# Side-chain edits in a nanobody designed against seryl-tRNA synthetase

Target, seryl-tRNA synthetase from Streptosporangiaceae (possibly a single domain): MSTDDELRQVEEDLARLRAQNKEVREQIGDIGATDPIEIGAMIAMADEQEQLINELERRRDELRRRLTQS

Starting binder, a nanobody (VHH): QWQLVESGGGLVQAGGSLRLSCTASGFLVSTVDMGWYRQTAGNEREWVAAIIYRGIIEYADSVKGRFTISRDNAKNTVYLQMNSLKPEDTAVYYCAAAVYRRGPYYTLVEYWGQGTPVTVSS

The predicted pose of the binder on its target:
Amino acid sequence: MSTDDELRQVEEDLARLRAQNKEVREQIGDIGATDPIEIGAMIAMADEQEQLINELERRRDELRRRLTQS
Amino acid sequence: QWQLVESGGGLVQAGGSLRLSCTASGFLVSTVDMGWYRQTAGNEREWVAAIIYRGIIEYADSVKGRFTISRDNAKNTVYLQMNSLKPEDTAVYYCAAAVYRRGPYYTLVEYWGQGTPVTVSS
Repeated sequence: MSTDDELRQVEEDLARLRAQNKEVREQIGDIGATDPIEIGAMIAMADEQEQLINELERRRDELRRRLTQS
Repeated sequence: QWQLVESGGGLVQAGGSLRLSCTASGFLVSTVDMGWYRQTAGNEREWVAAIIYRGIIEYADSVKGRFTISRDNAKNTVYLQMNSLKPEDTAVYYCAAAVYRRGPYYTLVEYWGQGTPVTVSS
């Protein structure tokens, strides 16, 4: 996979994960008074998605540097 | 084969104390949300106490100050210390675990114990 191809893939993954994370966090805010262990599981899921987003953002920035420094 | 086994229920007079135990197998209690629930005949199961994400502890208003949830990771066990018991605490008490399982879509998975009956006599 070329650097251009990998960057495109990473950017597509970021867009998808950000949309999923926004939807989950909106769901938490909208549900209100529900079961605490269900809410806790949703928060854990949202935080895990955010960790993956952060990892991909670091990879994206690295790939962008390679493309501008070639 | 996740399993939860409750114990420690029984008959106690009002004002007394009981300690319920919930021992897990197949998973670590430290990695999932854990909670205690109770149910009386003809009613929906009611949430009582939980240890959730990052170790945050929550209680239902009806038990705050009287009940304490705790976790012993070495024994893979969650406890419910019930003090100052009242007749209205009479119920079958259930332990539960919940986690979102990763896959193409996140799926909530819940596991329940068989229940341990508690009777508080006046």

The site on the target is mostly helical. It comprises Arg16, Leu17 and Gln20, a loop from Ala33 to Asp35, and much of the helical stretch from Pro36 to Leu52, where nonpolar residues lie among acidic ones. Numbering is sequential along each chain and follows no antibody scheme.

All structures and binding effects described here are computed, not measured. Each round edits the best design so far, called the template. The first template is the starting nanobody, which has no reliably predicted position on the target.

Round 1. Tyr53→Phe, in the binder's CDR2 loop, gives weaker predicted binding. The edit keeps the aromatic ring and removes its hydroxyl. The hydroxyl may therefore be useful, but neither design is placed well enough to identify a partner for it.

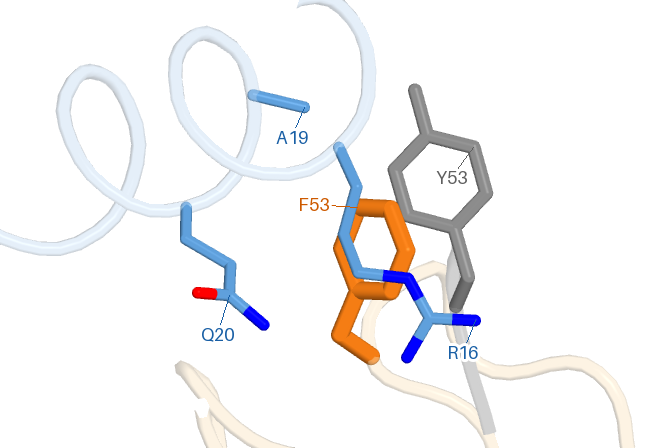
Tyr53→Phe near target Arg16, Ala19 and Gln20, with the old side chain superposed in gray, the new one in orange and target residues in blue. Dashes in these pictures mark polar contacts in a single prediction; the discussion ignores those that don't recur across predictions.

Round 2. With Tyr53→His, predicted binding is again weaker. Histidine can form hydrogen bonds, but its smaller ring has less reach than tyrosine's. Placement stays uncertain, so contacts cannot explain the result, and the starting design remains the template.

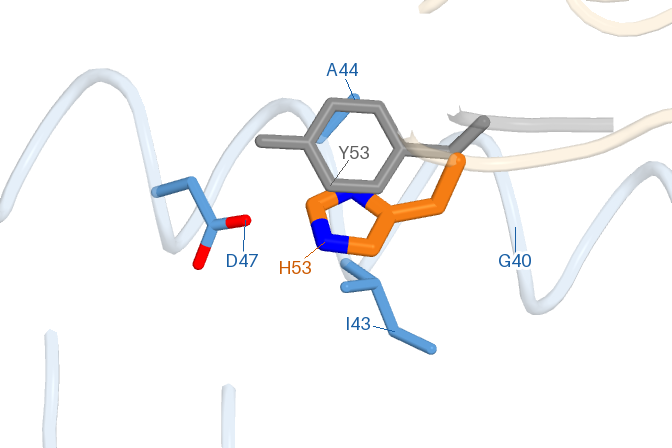
Tyr53→His with target Gly40, Ile43, Ala44 and Asp47.

Round 3. Tyr106→Trp in CDR3 makes predicted binding stronger. The nanobody now takes up a defined position, with Trp106 resting against target Met45, Glu48, Gln49 and Leu52. The larger indole plausibly covers the methionine, the leucine and the carbon stems of their polar neighbors more fully than tyrosine can. This variant becomes the template.

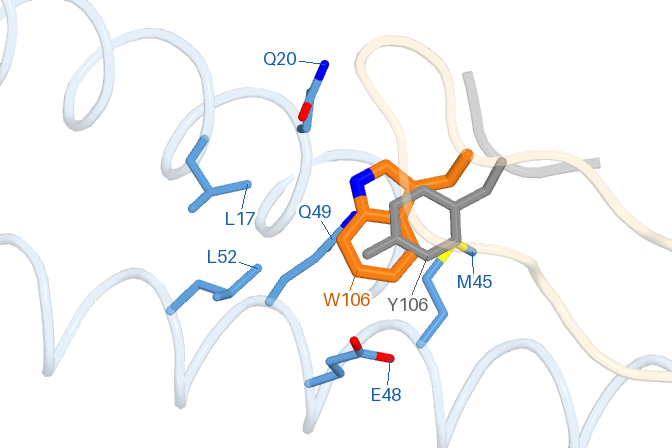
Tyr106→Trp with target Leu17, Gln20, Met45, Glu48, Gln49 and Leu52.

Round 4. Ala98→Asn in CDR3 leaves predicted binding much weaker. In the template, the alanine methyl sits against target Ile37, whereas the variant cannot be placed reliably. A larger, polar amide probably fits poorly beside isoleucine, whose side chain offers it no hydrogen bond.

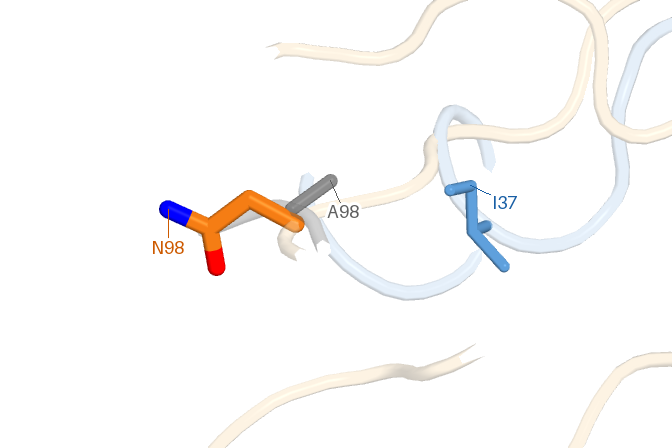
Ala98→Asn, superposed beside target Ile37.

Round 5. After Arg102→Met in CDR3, predicted binding is far weaker. Arg102 lies along target Glu48 and Leu52, and with methionine the binding mode becomes uncertain. Methionine preserves a long, flexible chain, which suggests that arginine's charged, hydrogen-bonding tip is what suits the neighborhood of Glu48.

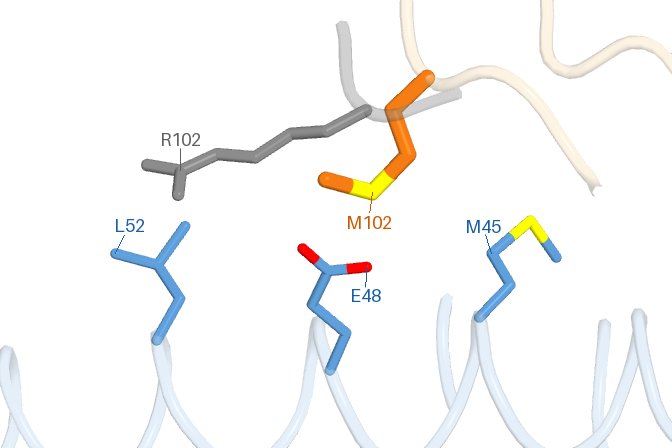
Arg102→Met with target Met45, Glu48 and Leu52.

Round 6. Tyr53→His and Leu108→Lys together make predicted binding much weaker. In the template, Tyr53 covers target Gly40, Ile43, Ala44 and Asp47 and hydrogen-bonds to Asp47, while Leu108 in CDR3 only grazes Glu38 and Ala41. The variant has no dependable placement. Either the shorter ring or the added charge could be responsible.

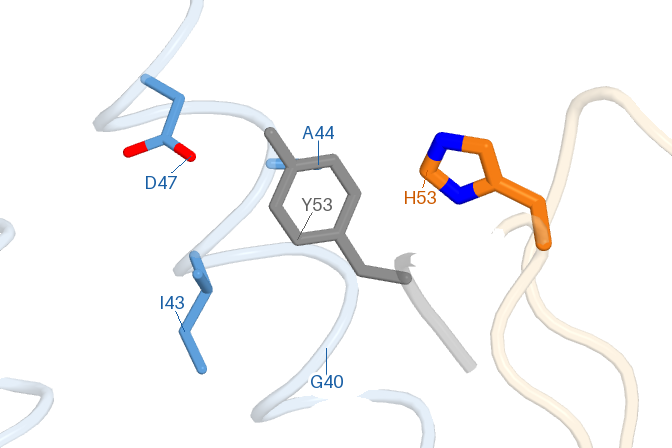
Tyr53→His, superposed near target Gly40, Ile43, Ala44 and Asp47.

Round 7. The CDR3 pair Tyr100→Glu and Arg102→Val gives far weaker predicted binding. The template sets Tyr100 against target Ala41, Met42 and Met45, and Arg102 against Glu48 and Leu52; no clear arrangement survives the edits. They reduce side-chain bulk and make the loop more negative beside an acidic helix, both plausible costs.

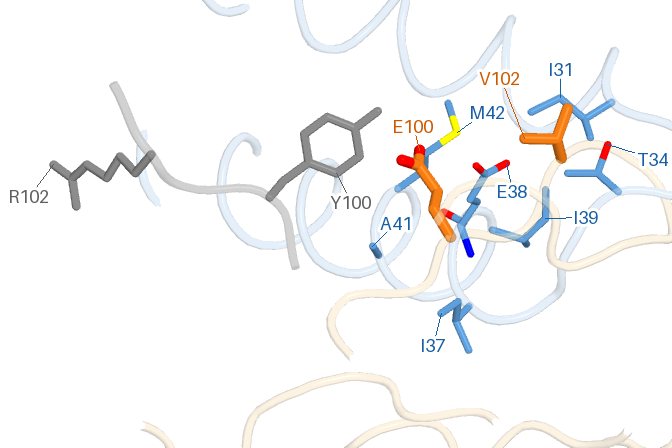
Tyr100→Glu and Arg102→Val, superposed among target residues including Ile37, Glu38, Ala41 and Met42.

Round 8. Combining Arg54→Gly in CDR2 with Glu110→Arg in CDR3 greatly weakens predicted binding. In the template, Arg54 forms a salt bridge with target Asp47, and Glu110 sits near the similarly charged Glu38. The variant's position is unresolved. Glycine cannot make that bridge, but its effect is not separable here from the charge reversal.

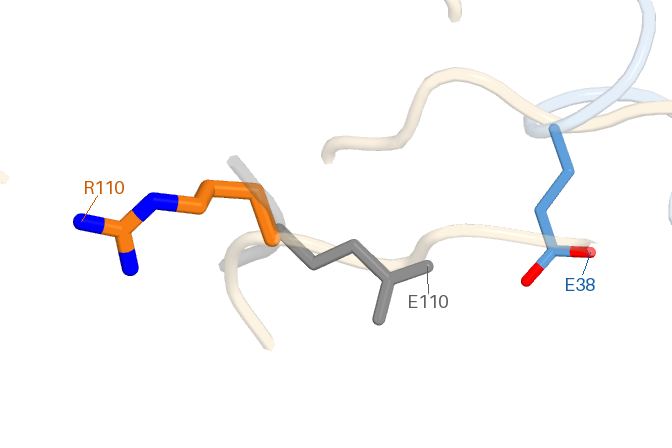
Glu110→Arg, superposed near target Glu38.

Round 9. With Gly35→Trp in CDR1 and Pro104→Asn in CDR3, predicted binding is much weaker. Gly35 just reaches target Ile37, Pro104 has no persistent partner, and the edited nanobody lacks a settled orientation. An indole may not fit where there was no side chain, although replacing proline could also alter the loop.

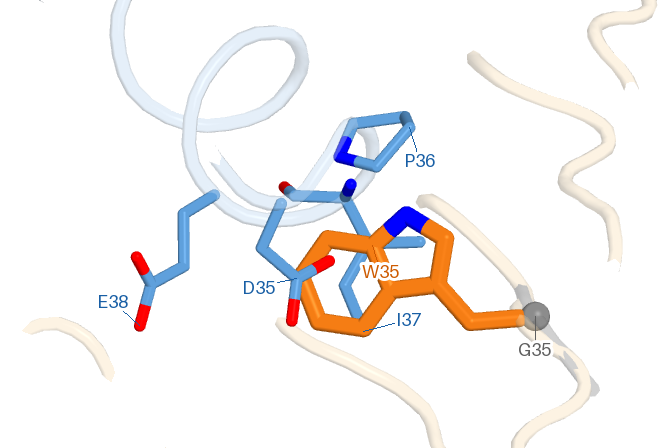
Gly35→Trp, superposed near target Asp35, Pro36, Ile37 and Glu38.

Round 10. Met34→Val in CDR1, made alongside Tyr100→Arg, yields far weaker predicted binding. Met34 has only marginal contact with target Ile37, while Tyr100 lies on Ala41, Met42 and Met45. The variant's contacts are indeterminate. A charged group may suit that nonpolar patch poorly, and the valine could also disturb the nanobody's own packing.

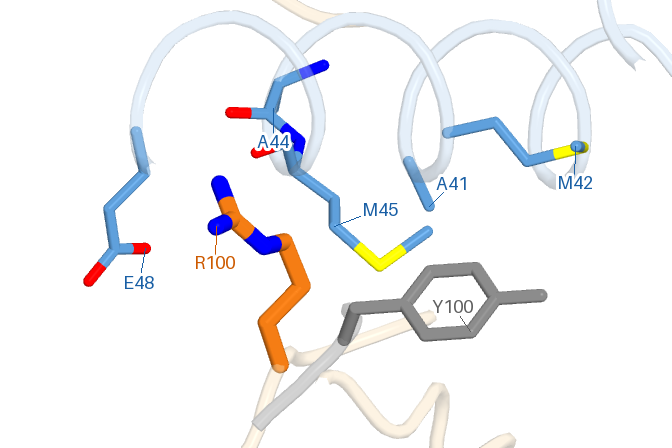
Tyr100→Arg, superposed near target Ala41, Met42, Ala44, Met45 and Glu48.

Round 11. Tyr53→Arg results in weaker predicted binding. Where tyrosine spans target Gly40, Ile43, Ala44 and Asp47, arginine merely brushes Ala44 and makes no salt bridge with Asp47. The binder's neighboring Ile52 also loses its packing against Ile37 and Gly40. The flat tyrosine side chain appears to help seat this part of CDR2 on the helix.

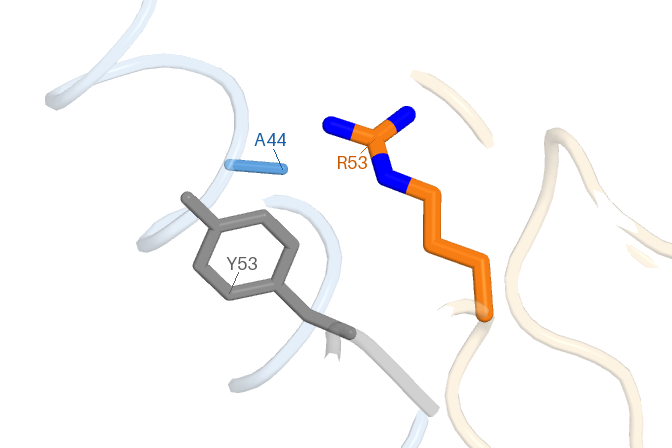
Tyr53→Arg, superposed beside target Ala44.

Round 12. For Tyr100→Val, predicted binding is much weaker. The ring that meets target Ala41, Met42 and Met45 is removed, and the complex is no longer well defined. This single edit suggests that nonpolar character is insufficient: short, branched valine probably lacks the reach and surface of tyrosine.

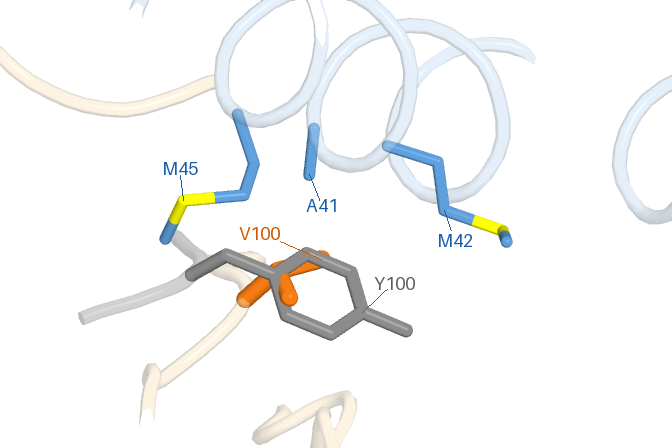
Tyr100→Val with target Ala41, Met42 and Met45.

Round 13. The CDR3 pair Val99→Thr and Pro104→Phe gives stronger predicted binding. Residue 99 only skims target Ala41, before and after. Phe104, unlike the proline, engages the target, packing against Arg16 and making backbone hydrogen bonds with Arg16 and Gln20. An aromatic face suits arginine, and removing proline frees the backbone. The contacts point toward position 104, but neither edit is tested alone. Both enter the template.

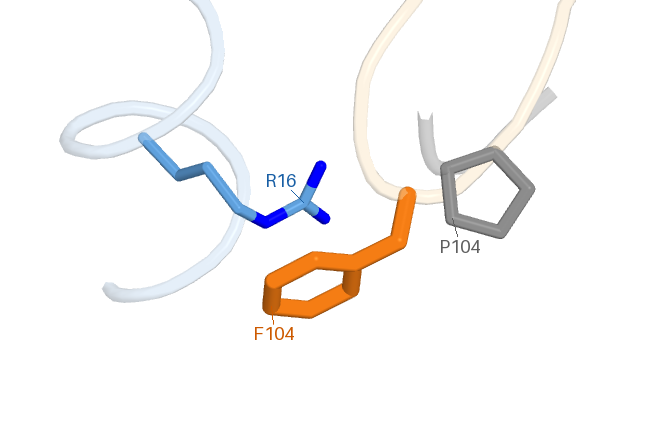
Pro104→Phe with target Arg16.

Round 14. Ala50→Gly in CDR2 and Glu110→Ser together leave predicted binding far weaker. Ala50 lightly contacts target Pro36 and Ile37, and Glu110 now lies near both Asp35 and Glu38. The variant cannot be positioned with confidence. Any relief of charge repulsion may be outweighed by the lost methyl or a change in loop shape.

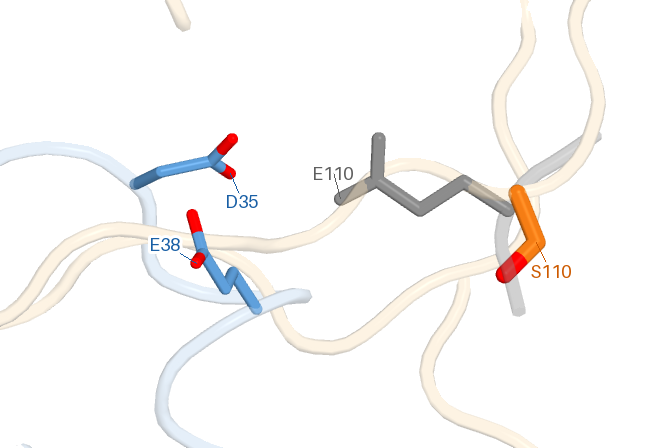
Glu110→Ser, superposed near target Asp35 and Glu38.

Round 15. When Met34→Val is paired with Arg102→Thr, predicted binding is much weaker. Met34 remains at the fringe of target Ile37, whereas Arg102 in this template both packs against Glu48 and forms a salt bridge with it. The variant has no clear binding mode. Short, neutral threonine cannot replace the bridge, an explanation consistent with round 5, though the valine may contribute.

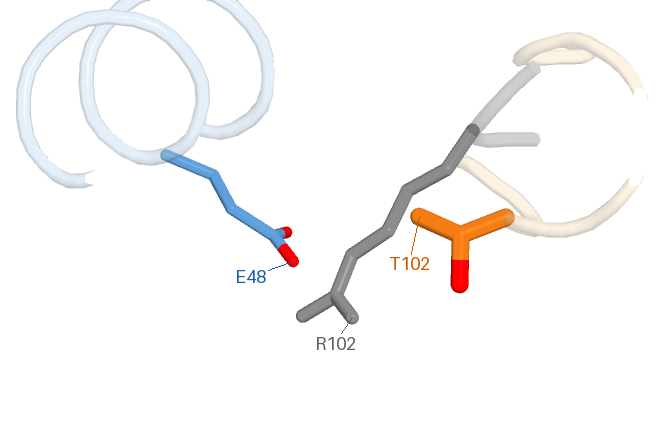
Arg102→Thr with target Glu48.

Round 16. Glu110→Arg on its own makes predicted binding far weaker. Glu110 is close to target Asp35 and Glu38, so a positive charge might seem preferable, yet the variant loses its defined placement. The contacts do not explain this outcome. It also cautions against attributing round 8 solely to the loss of Arg54.

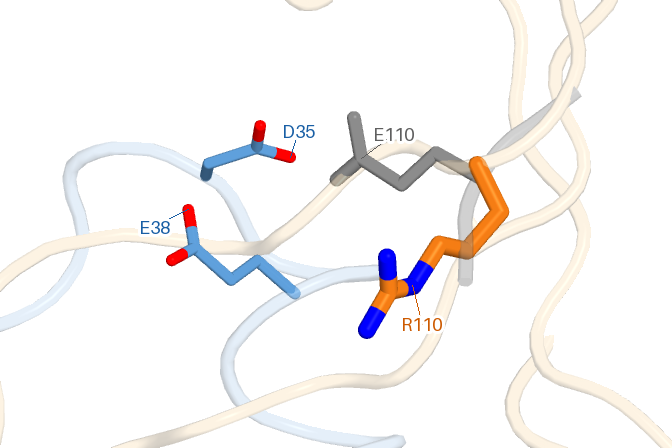
Glu110→Arg, superposed near target Asp35 and Glu38.

Round 17. With Glu58→Ala in CDR2, predicted binding is much weaker. Neither residue keeps a consistent contact with the target, so the interface offers no direct explanation. An effect on the nanobody's own conformation is possible.

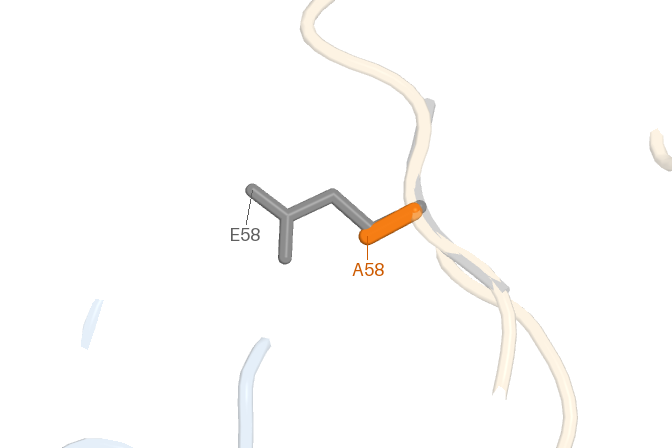
Glu58→Ala, with no target residue near enough to be drawn.

Round 18. Leu108→Ile leads to stronger predicted binding. Leucine in this template rests on target Ala41, Met42 and Met45, and isoleucine keeps the same partners, so the contacts alone do not account for the gain. Branching closer to the backbone may improve the fit or steady the loop. Ile108 is carried into the template.

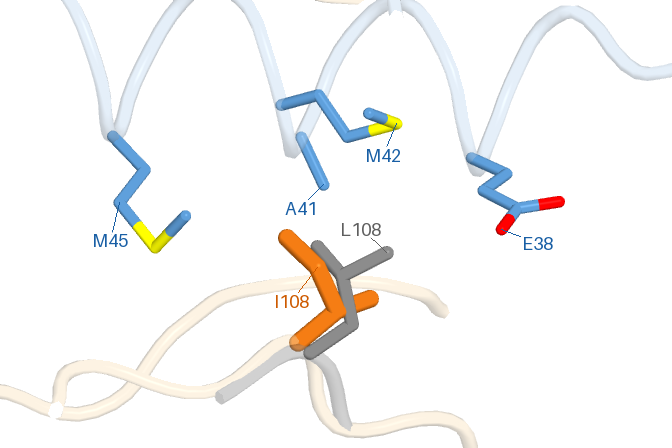
Leu108→Ile with target Glu38, Ala41, Met42 and Met45.

Round 19. Tyr53→Phe, made on this template, gives far weaker predicted binding. Tyr53 lies across target Gly40, Ile43, Ala44 and Asp47 and hydrogen-bonds to Asp47, while the variant has no reliable position. Since only the hydroxyl is removed, that hydrogen bond is the likely loss. Together with the histidine and arginine results, this suggests a need for both the ring and a well-placed donor.

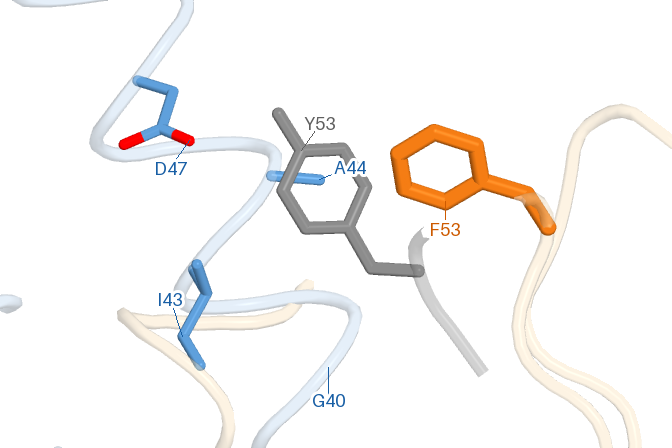
Tyr53→Phe, superposed near target Gly40, Ile43, Ala44 and Asp47.

The best design overall is that of round 18, which carries Val99→Thr, Pro104→Phe, Tyr106→Trp and Leu108→Ile. Its predicted binding is far stronger than that of the starting nanobody, and its interface is modelled with confidence.

Final binder: QWQLVESGGGLVQAGGSLRLSCTASGFLVSTVDMGWYRQTAGNEREWVAAIIYRGIIEYADSVKGRFTISRDNAKNTVYLQMNSLKPEDTAVYYCAAATYRRGFYWTIVEYWGQGTPVTVSS

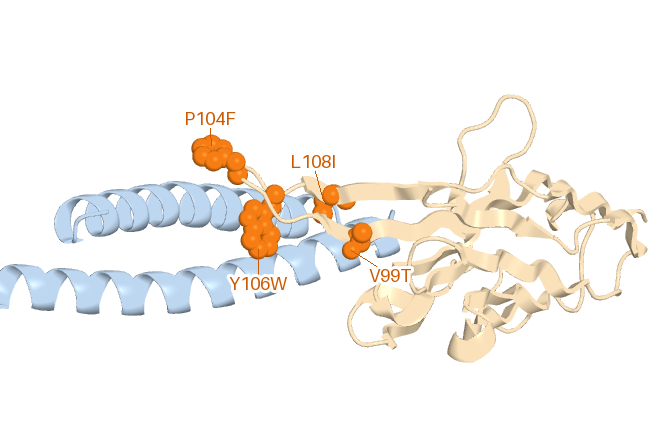
The final complex, with the target in pale blue, the binder in pale orange and side chains that differ from the start as orange spheres.

Against this target, the predictions favor a CDR3 that covers the helical surface with aromatic and nonpolar side chains. In the final model, binder Trp106 meets target Leu17, Met45, Glu48, Gln49 and Leu52, with a backbone hydrogen bond to Gln20. Ile108 covers target Ala41, Met42 and Met45, and Tyr100 now lies on Ala44, Met45 and Glu48, hydrogen-bonding to the last. Phe104, introduced together with Thr99, joins Tyr105 in extending the interface to target Arg16 and Gln20.

The predictions also favor specific partners for the target's acids: a tyrosine at binder position 53 for Asp47, and an arginine at 102 for Glu48. Target Ile37 is surrounded by binder Asp33, Tyr37, Ile52 and Ala98, and position 98 appears to prefer a small, nonpolar side chain. In the framework, Tyr37 hydrogen-bonds to target Asp35 and Trp47 rests on Pro36, although no edit tests either.

The predictions argue against added bulk or polarity beside target Ile37, and against substitutes for binder Tyr53, Tyr100 and Arg102 that give up their reach or polar groups. They also favor keeping binder Glu58 and Glu110, even though the first has no steady target contact and the second sits near like charges.